Fitting a minibinder to a YCII-related domain-containing protein

A tryptophan, with its broad, flat ring, sits beside a glycine on a helix of the target, a YCII-related domain-containing protein. Further glycines, nonpolar side chains and a few charges surround it. The binder is a helical protein of 72 residues. All structures here are predictions, and each effect on binding is judged from the computed interface rather than measured.

Target sequence: MQFMLICNESPEDFAKRTDPTDADAYWGAWGAFIGAMTEAGILRKADCLQGPQTATTLRLRSGKREVADGPFAETKEQLGGYFVIDVPDLDAALEWAAQSPSAPTGSVEIRPVVPDPACND

Starting binder sequence: GLSAEEIVEILRELISAGDEDELEEFVGEFGKDVSDELLDRIFERISPEELFSILAFSPRVARAYTRYAKRR

Backbone model:
Amino acid sequence: MQFMLICNESPEDFAKRTDPTDADAYWGAWGAFIGAMTEAGILRKADCLQGPQTATTLRLRSGKREVADGPFAETKEQLGGYFVIDVPDLDAALEWAAQSPSAPTGSVEIRPVVPDPACND
Amino acid sequence: GLSAEEIVEILRELISAGDEDELEEFVGEFGKDVSDELLDRIFERISPEELFSILAFSPRVARAYTRYAKRR
């Protein structure tokens, strides 16, 4: 079964990405998590996203284009990246998500992926 | 084979272009025989954000990065 792990981070966590004191530990923790999932053979996709200040939101309303700066939702925790993993069930996905660096200070949303018969992996 | 500098240049071009299929093919190809020493040189030269786009494409590269990150 494929699940998307949607990793949300606090503003403090995002700040660590570029802080000379914290950056090595921050990126090292994410690398270790990615490495563990890759070694287990479950990791299918991963992307690290830029901070929410780079986001743009588009809506079409009655055929009119509405464009706003920022993410579609304003929250204390903001999307930092995602993984797609292939594990037996939700319990397995939860055990992996608990190892995410974003779990202690942010969150991990777990969403099942609609099966894609074209992949047949 | 290719030097660390040559590999990093190619990775940056593919990442910048957004050619995910070509990036996956390239990482899978060089990851077959690349030494841990060469990978360390790559990790020293590439930004963490650029690096994360490739870790999912090769278990060997991801293992090497896990060891590299622990040594820092």

Each step makes one or more replacements in the best design so far. The residues replaced always belong to the binder.

What does F52→L + L55→V + Y65→F do to the starting design? Positions 52 and 55 lie on binder helix 4 and position 65 on helix 5. Their original contacts are unknown, because the starting design cannot be placed reliably on the target. Predicted affinity is lower. The variant, with two trimmed nonpolar side chains and a hydroxyl removed, has no dependable placement either, so contacts cannot explain the loss.

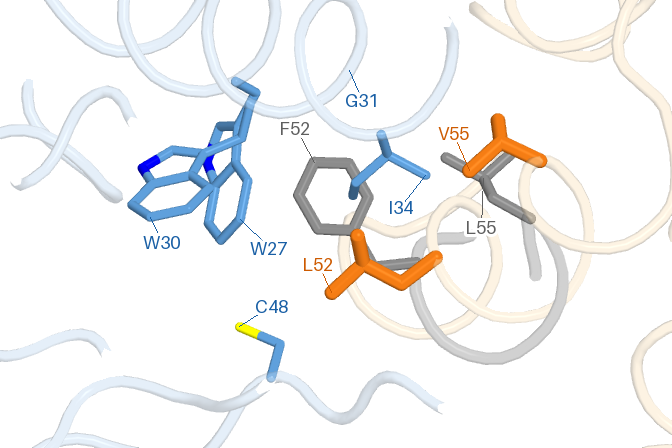
F52→L + L55→V near target W27, W30 and I34, with old side chains in gray, new ones in orange and target residues in blue. Only one of the repeated predictions is pictured each time, with dashes for its possible hydrogen bonds; a bond that most other predictions lack is treated as absent in the text.

How does F52→W + P59→S + T66→Y fare? It enlarges the ring on helix 4, and on helix 5 exchanges a proline for serine and a threonine for tyrosine, again with no known contacts to begin from. This variant is predicted to bind worse. Its position on the target remains uncertain, leaving the cause open.

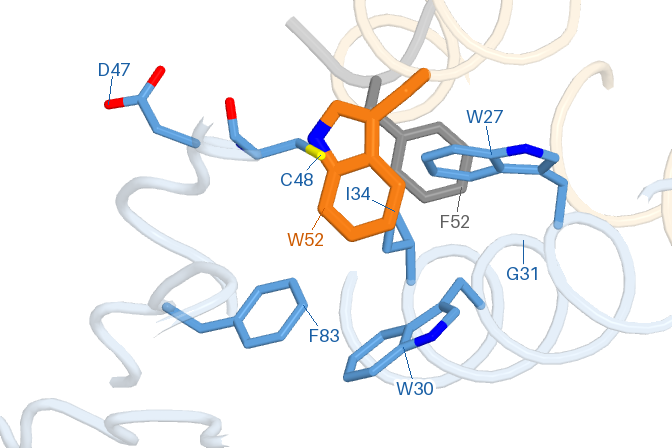
F52→W beside target W27, W30, I34 and C48.

What follows from L55→P + A62→I, on helices 4 and 5, where neither old residue has an established partner? The result is lower predicted affinity, still without a credible complex. Proline lacks the backbone hydrogen that a helix uses and may distort helix 4, though its effect cannot be separated from that of the isoleucine.

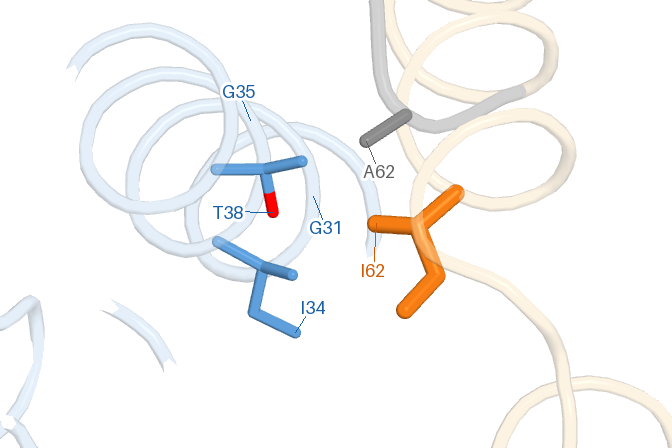
A62→I near target G31, I34, G35 and T38.

And R72→A by itself? This arginine ends the binder chain in a loop, with its contacts undetermined. The alanine version is expected to bind worse, so the starting design stands. A long, positive side chain may be useful here, but no trustworthy structure shows why.

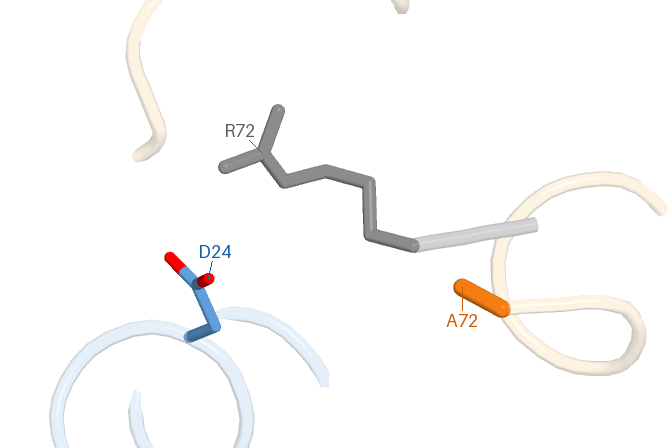
R72→A next to target D24.

What happens with F52→M + T66→V? The phenylalanine on helix 4 and the threonine on helix 5 have no known partners. Predicted affinity is far higher, and this becomes the best design so far. The binder now takes a definite position, with M52 against target W27, W30 and I34, and V66 against target A32. Flexible methionine can probably follow the space among those large nonpolar residues better than a rigid ring. Valine keeps the branched shape of threonine but trades its hydroxyl for a methyl, a plausible match for alanine. The gain belongs to the pair, and both are carried forward.

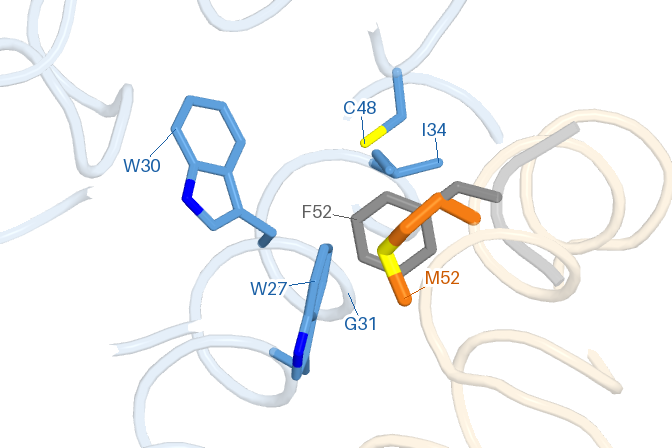
F52→M among target W27, W30, G31, I34 and C48.

How does the new design respond to A56→W + Y65→L? A56, on helix 4, grazes target I34, T38 and L43, while Y65 leans on target W27. It is predicted to bind far worse, and the complex is no longer well defined. Tryptophan may be too large for the room around position 56, and leucine may cover the target's ring less well than tyrosine does.

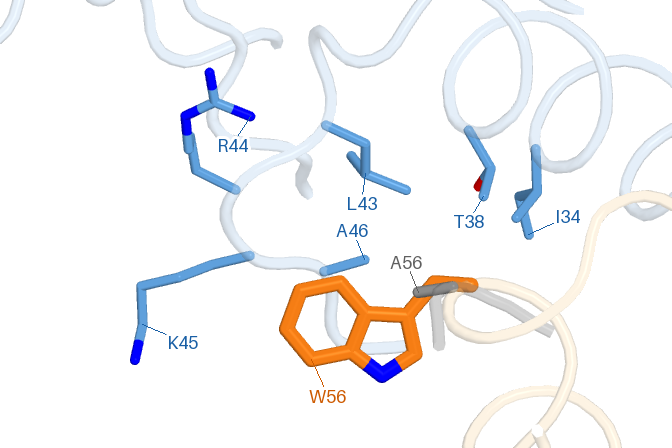
A56→W near target I34, T38, L43 and A46.

What about P48→I + E49→M + A69→S? Binder P48 and E49, on helix 4, both rest on target W27, and A69, on helix 5, lightly meets target D24 and G28. Predicted affinity is much lower, with no reliable new contacts to inspect. Proline and glutamate both suit the beginning of a helix, so replacing them may unsettle the stretch that meets the tryptophan. The serine could also contribute.

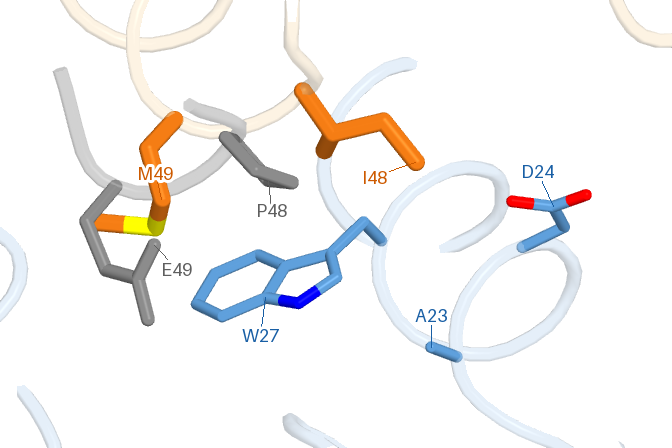
P48→I + E49→M beside target A23, D24 and W27.

Where does E49→S + A56→T lead? The glutamate lies against target W27, and the alanine just reaches target I34, T38 and L43. Modelled binding is far worse, and the binder's placement becomes uncertain. Serine may be too short to reach the ring, while branched threonine may crowd its neighbours. Both also favor a helix less than the residues they replace.

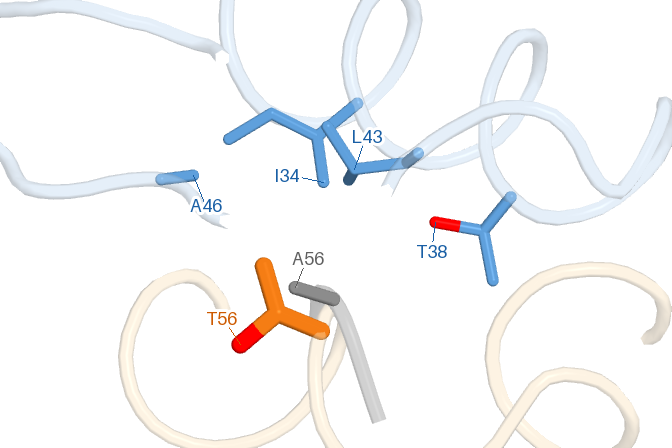
A56→T near target I34, T38, L43 and A46.

What is the effect of M52→L + R63→N? M52 sits among target W27, W30 and I34, and R63, on helix 5, forms a salt bridge with target E39. The pair gives far lower predicted affinity and no convincing complex. Short, neutral asparagine cannot preserve the charge pairing. Leucine is nonpolar like methionine, but its fork may fit less easily than an unbranched chain. Either could account for the loss.

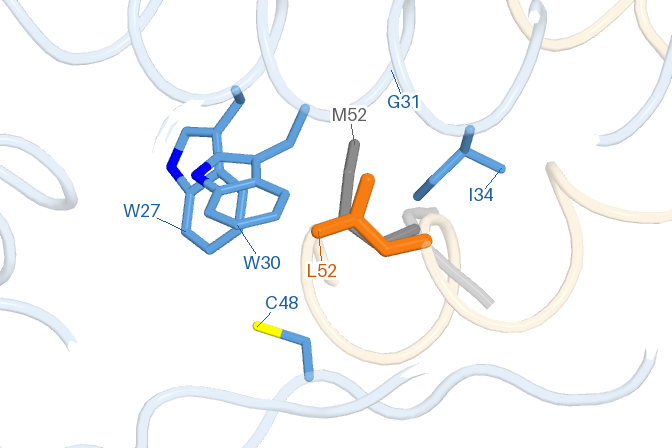
M52→L among target W27, W30, I34 and C48.

How does P48→I + R63→N + R72→E turn out? Beforehand, P48 touches target W27, R63 pairs with target E39, and R72 lies against target D24. The variant is predicted to bind much worse, and its orientation is unresolved. It removes positive charge near both acidic residues and adds a negative charge that target D24 could repel. That is a likely cost, although the proline is lost too.

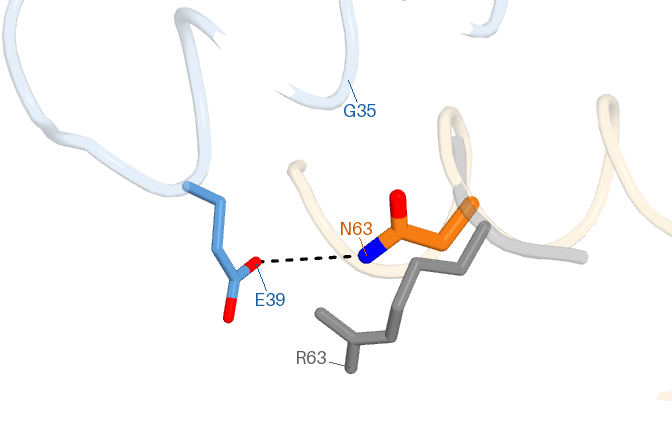
R63→N near target G35 and E39.

What comes of E49→F + R72→N, which replaces a neighbour of target W27 and a neighbour of target D24? Predicted affinity falls a long way. No dependable structure emerges, so there is no evidence that the phenylalanine stacks on the tryptophan. The new ring may fit poorly, or asparagine may be unable to maintain the contact with the aspartate.

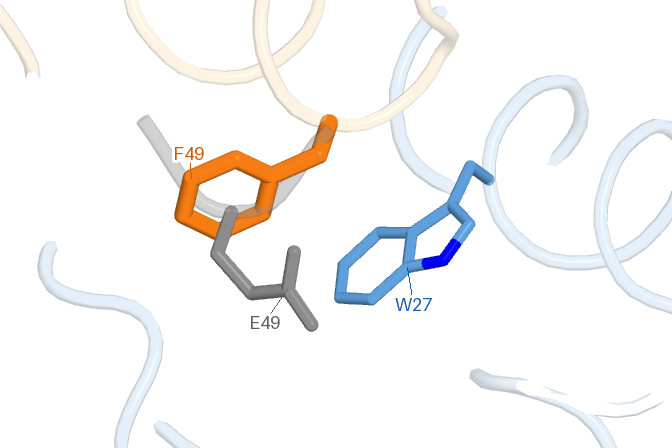
E49→F beside target W27.

Does L55→A + P59→A change the prediction? L55 brushes target G31, I34 and T38, and P59, at the start of helix 5, rests on target T38 and E39. Binding is predicted to be far worse, without a settled position for the binder. Leucine may supply more nonpolar surface or internal support than its light contacts suggest, but this step does not separate the two replacements.

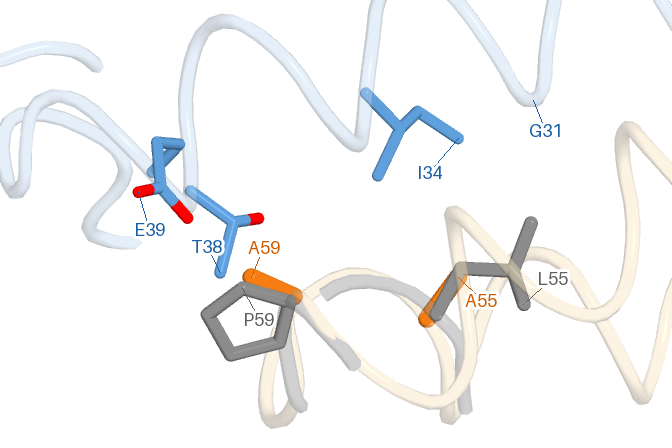
L55→A + P59→A near target G31, I34, T38 and E39.

What does E50→Q do alone? This helix 4 glutamate has no consistent contact with the target. Predicted affinity is higher, and Q50 joins the best design so far. The glutamine has no regular target partner either, but neighbouring binder E49 now also touches target C48, on a strand. Removing a negative charge may ease repulsion within the acidic binder and let the helix settle differently. Any such effect would be indirect.

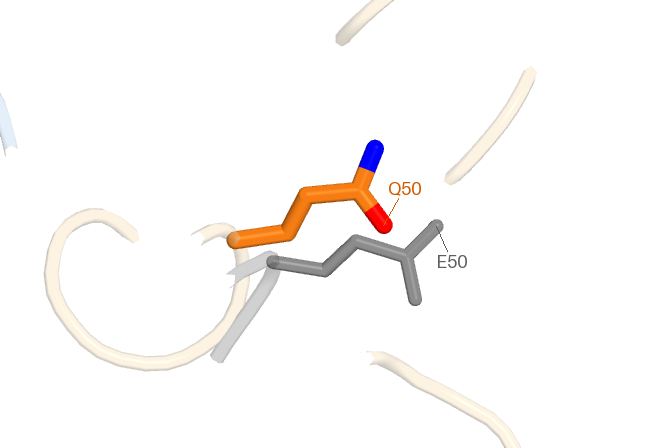
E50→Q, with no target residue near enough to be drawn.

How does E24→R + E49→S compare? Binder E24, on helix 2, makes no lasting target contact, whereas E49 touches target W27 and C48. This design is expected to bind far worse and cannot be placed with confidence. Every variant that replaces E49 has fared badly, which suggests that its contacts matter, though each has carried other replacements as well.

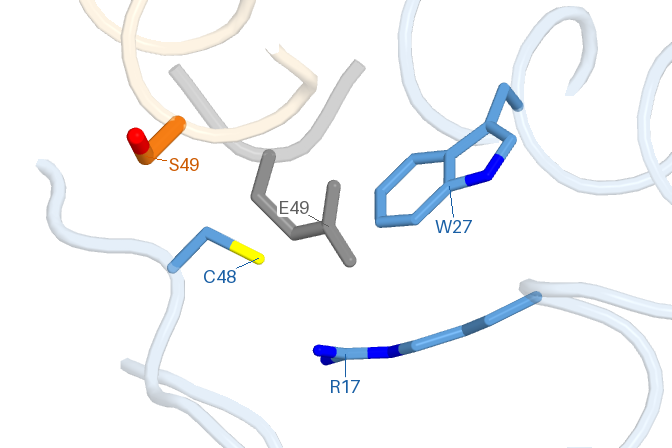
E49→S near target R17, W27 and C48, with the variant overlaid on the earlier design's pose.

What results from P59→H + A62→Q + R72→K? P59 lies on target T38 and E39, A62 skims target G31 and G35, and R72 meets target D24. Computed affinity is much lower, and the arrangement of the complex is in doubt. Glycines allow another helix to approach closely, so larger side chains at 59 and 62 may hold helix 5 away. Lysine keeps the positive charge, but it may not substitute fully for arginine.

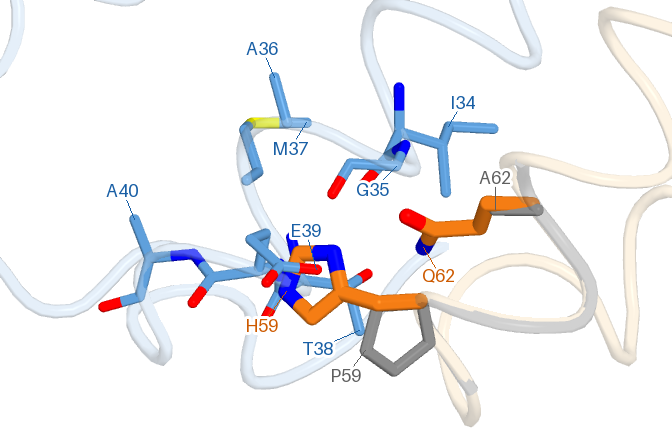
P59→H + A62→Q near target I34, G35, T38 and E39, with the variant overlaid on the earlier design's pose.

And E20→D? On helix 2, E20 forms a salt bridge with target K45 while lying near the like charge of target D47. Predicted affinity is essentially unchanged, and E20 is retained. The shorter aspartate has no persistent target contact. Losing an attraction and a repulsion together may balance out, or the salt bridge may simply contribute little.

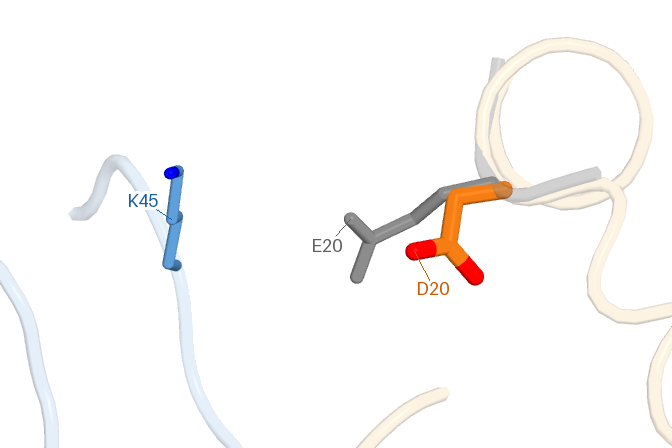
E20→D next to target K45.

What does P48→E bring, at a proline that rests against target W27? The design is predicted to bind far worse and loses its clear placement. Because this replacement comes alone, it shows that binder position 48 matters to the prediction. Proline's compact ring probably suits both the tryptophan's surface and the start of helix 4, which would also fit the losses in the two variants carrying isoleucine here.

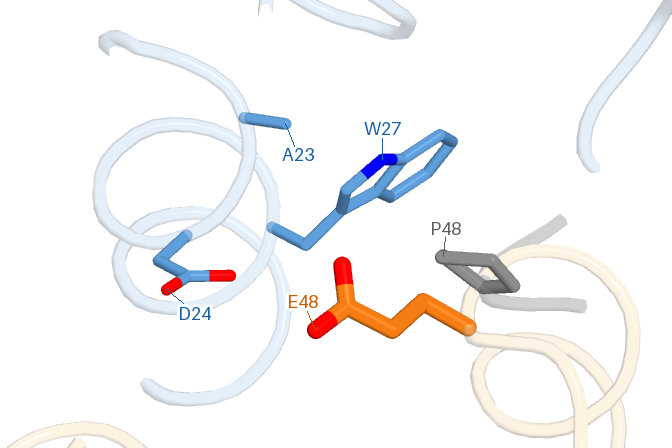
P48→E beside target A23, D24 and W27.

How does helix 5 take P59→A + Y65→F + A69→M? P59 contacts target T38 and E39, Y65 lies on target W27, and A69 only just reaches target D24 and G28. The variant is predicted to bind better, and all three replacements are carried forward. A59 keeps the proline's partners, F65 touches target G31 as well as W27, and M69 lies firmly against target D24 and G28. Elsewhere, binder L55 gains a backbone hydrogen bond to target T38, binder A56 settles against target L43, and binder V66 reaches target G31.

Phenylalanine and methionine plausibly give better nonpolar cover to the backbone left exposed by the glycines, though no single replacement can take the credit. Both P59→A and Y65→F appeared in earlier losing combinations, so a poor result for a group does not rule out each member.

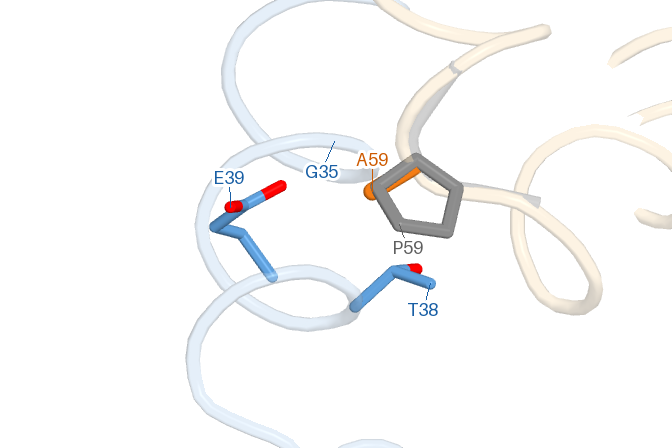
P59→A near target G35, T38 and E39.

What happens with S58→T + A59→K + R72→P? S58, in the loop between helices 4 and 5, grazes target T38. A59 rests on target T38 and E39, and R72 now forms a salt bridge with target D24 as well as lying against it. Predicted affinity is far lower, with no reliable complex. Proline cannot keep that salt bridge, and extra bulk at 58 and 59 may outweigh any attraction between the lysine and target E39.

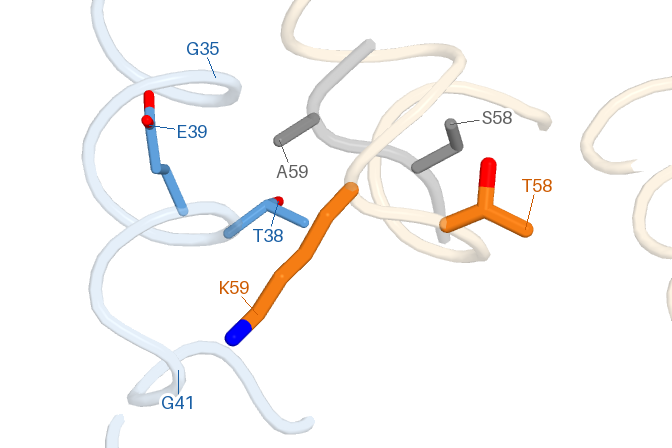
S58→T + A59→K near target G35, T38, E39 and G41.

The best design overall carries E50→Q + F52→M + P59→A + Y65→F + T66→V + A69→M. It is predicted to bind far better than the starting design, and its interface is modelled with confidence.

Final binder sequence: GLSAEEIVEILRELISAGDEDELEEFVGEFGKDVSDELLDRIFERISPEQLMSILAFSARVARAFVRYMKRR

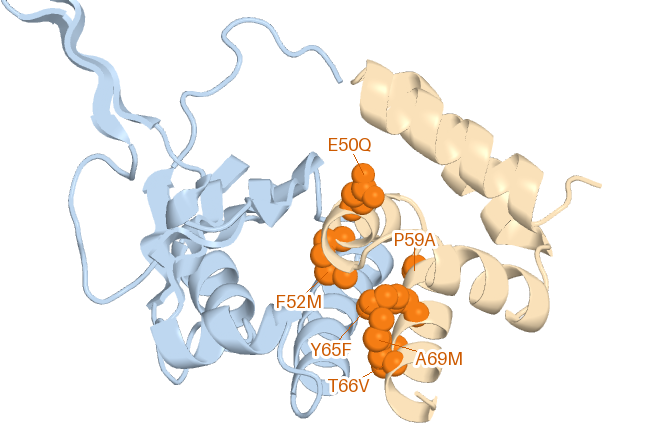
The whole final complex, with the target in pale blue, the binder in pale orange and side chains that differ from the start as orange spheres.

For this target, the predictions favor two binder helices laid along the helix that bears target W27. Around that tryptophan they favor proline at binder position 48, glutamate at 49, an aromatic ring at 65 and a flexible methionine at 52, which also reaches target W30, I34 and C48. Nonpolar V66 and M69 on the binder cover the flat stretch formed by target G28, G31 and A32. Small residues appear to suit binder positions 56, 59 and 62, where the chains approach closely, and binder L55 and A56 make backbone hydrogen bonds to target T38.

At the edges, the predictions favor arginines at binder positions 63 and 72, opposite target E39 and D24. Neutral glutamine is preferred to glutamate at binder position 50, while the salt bridge from binder E20 to target K45 seems dispensable. They argue against bulk at the closely fitting positions, shortening L55, disturbing the binder's P48 and E49, and giving up the arginines. Apart from those at positions 20, 48, 50 and 72, these preferences are inferred from replacements made in groups.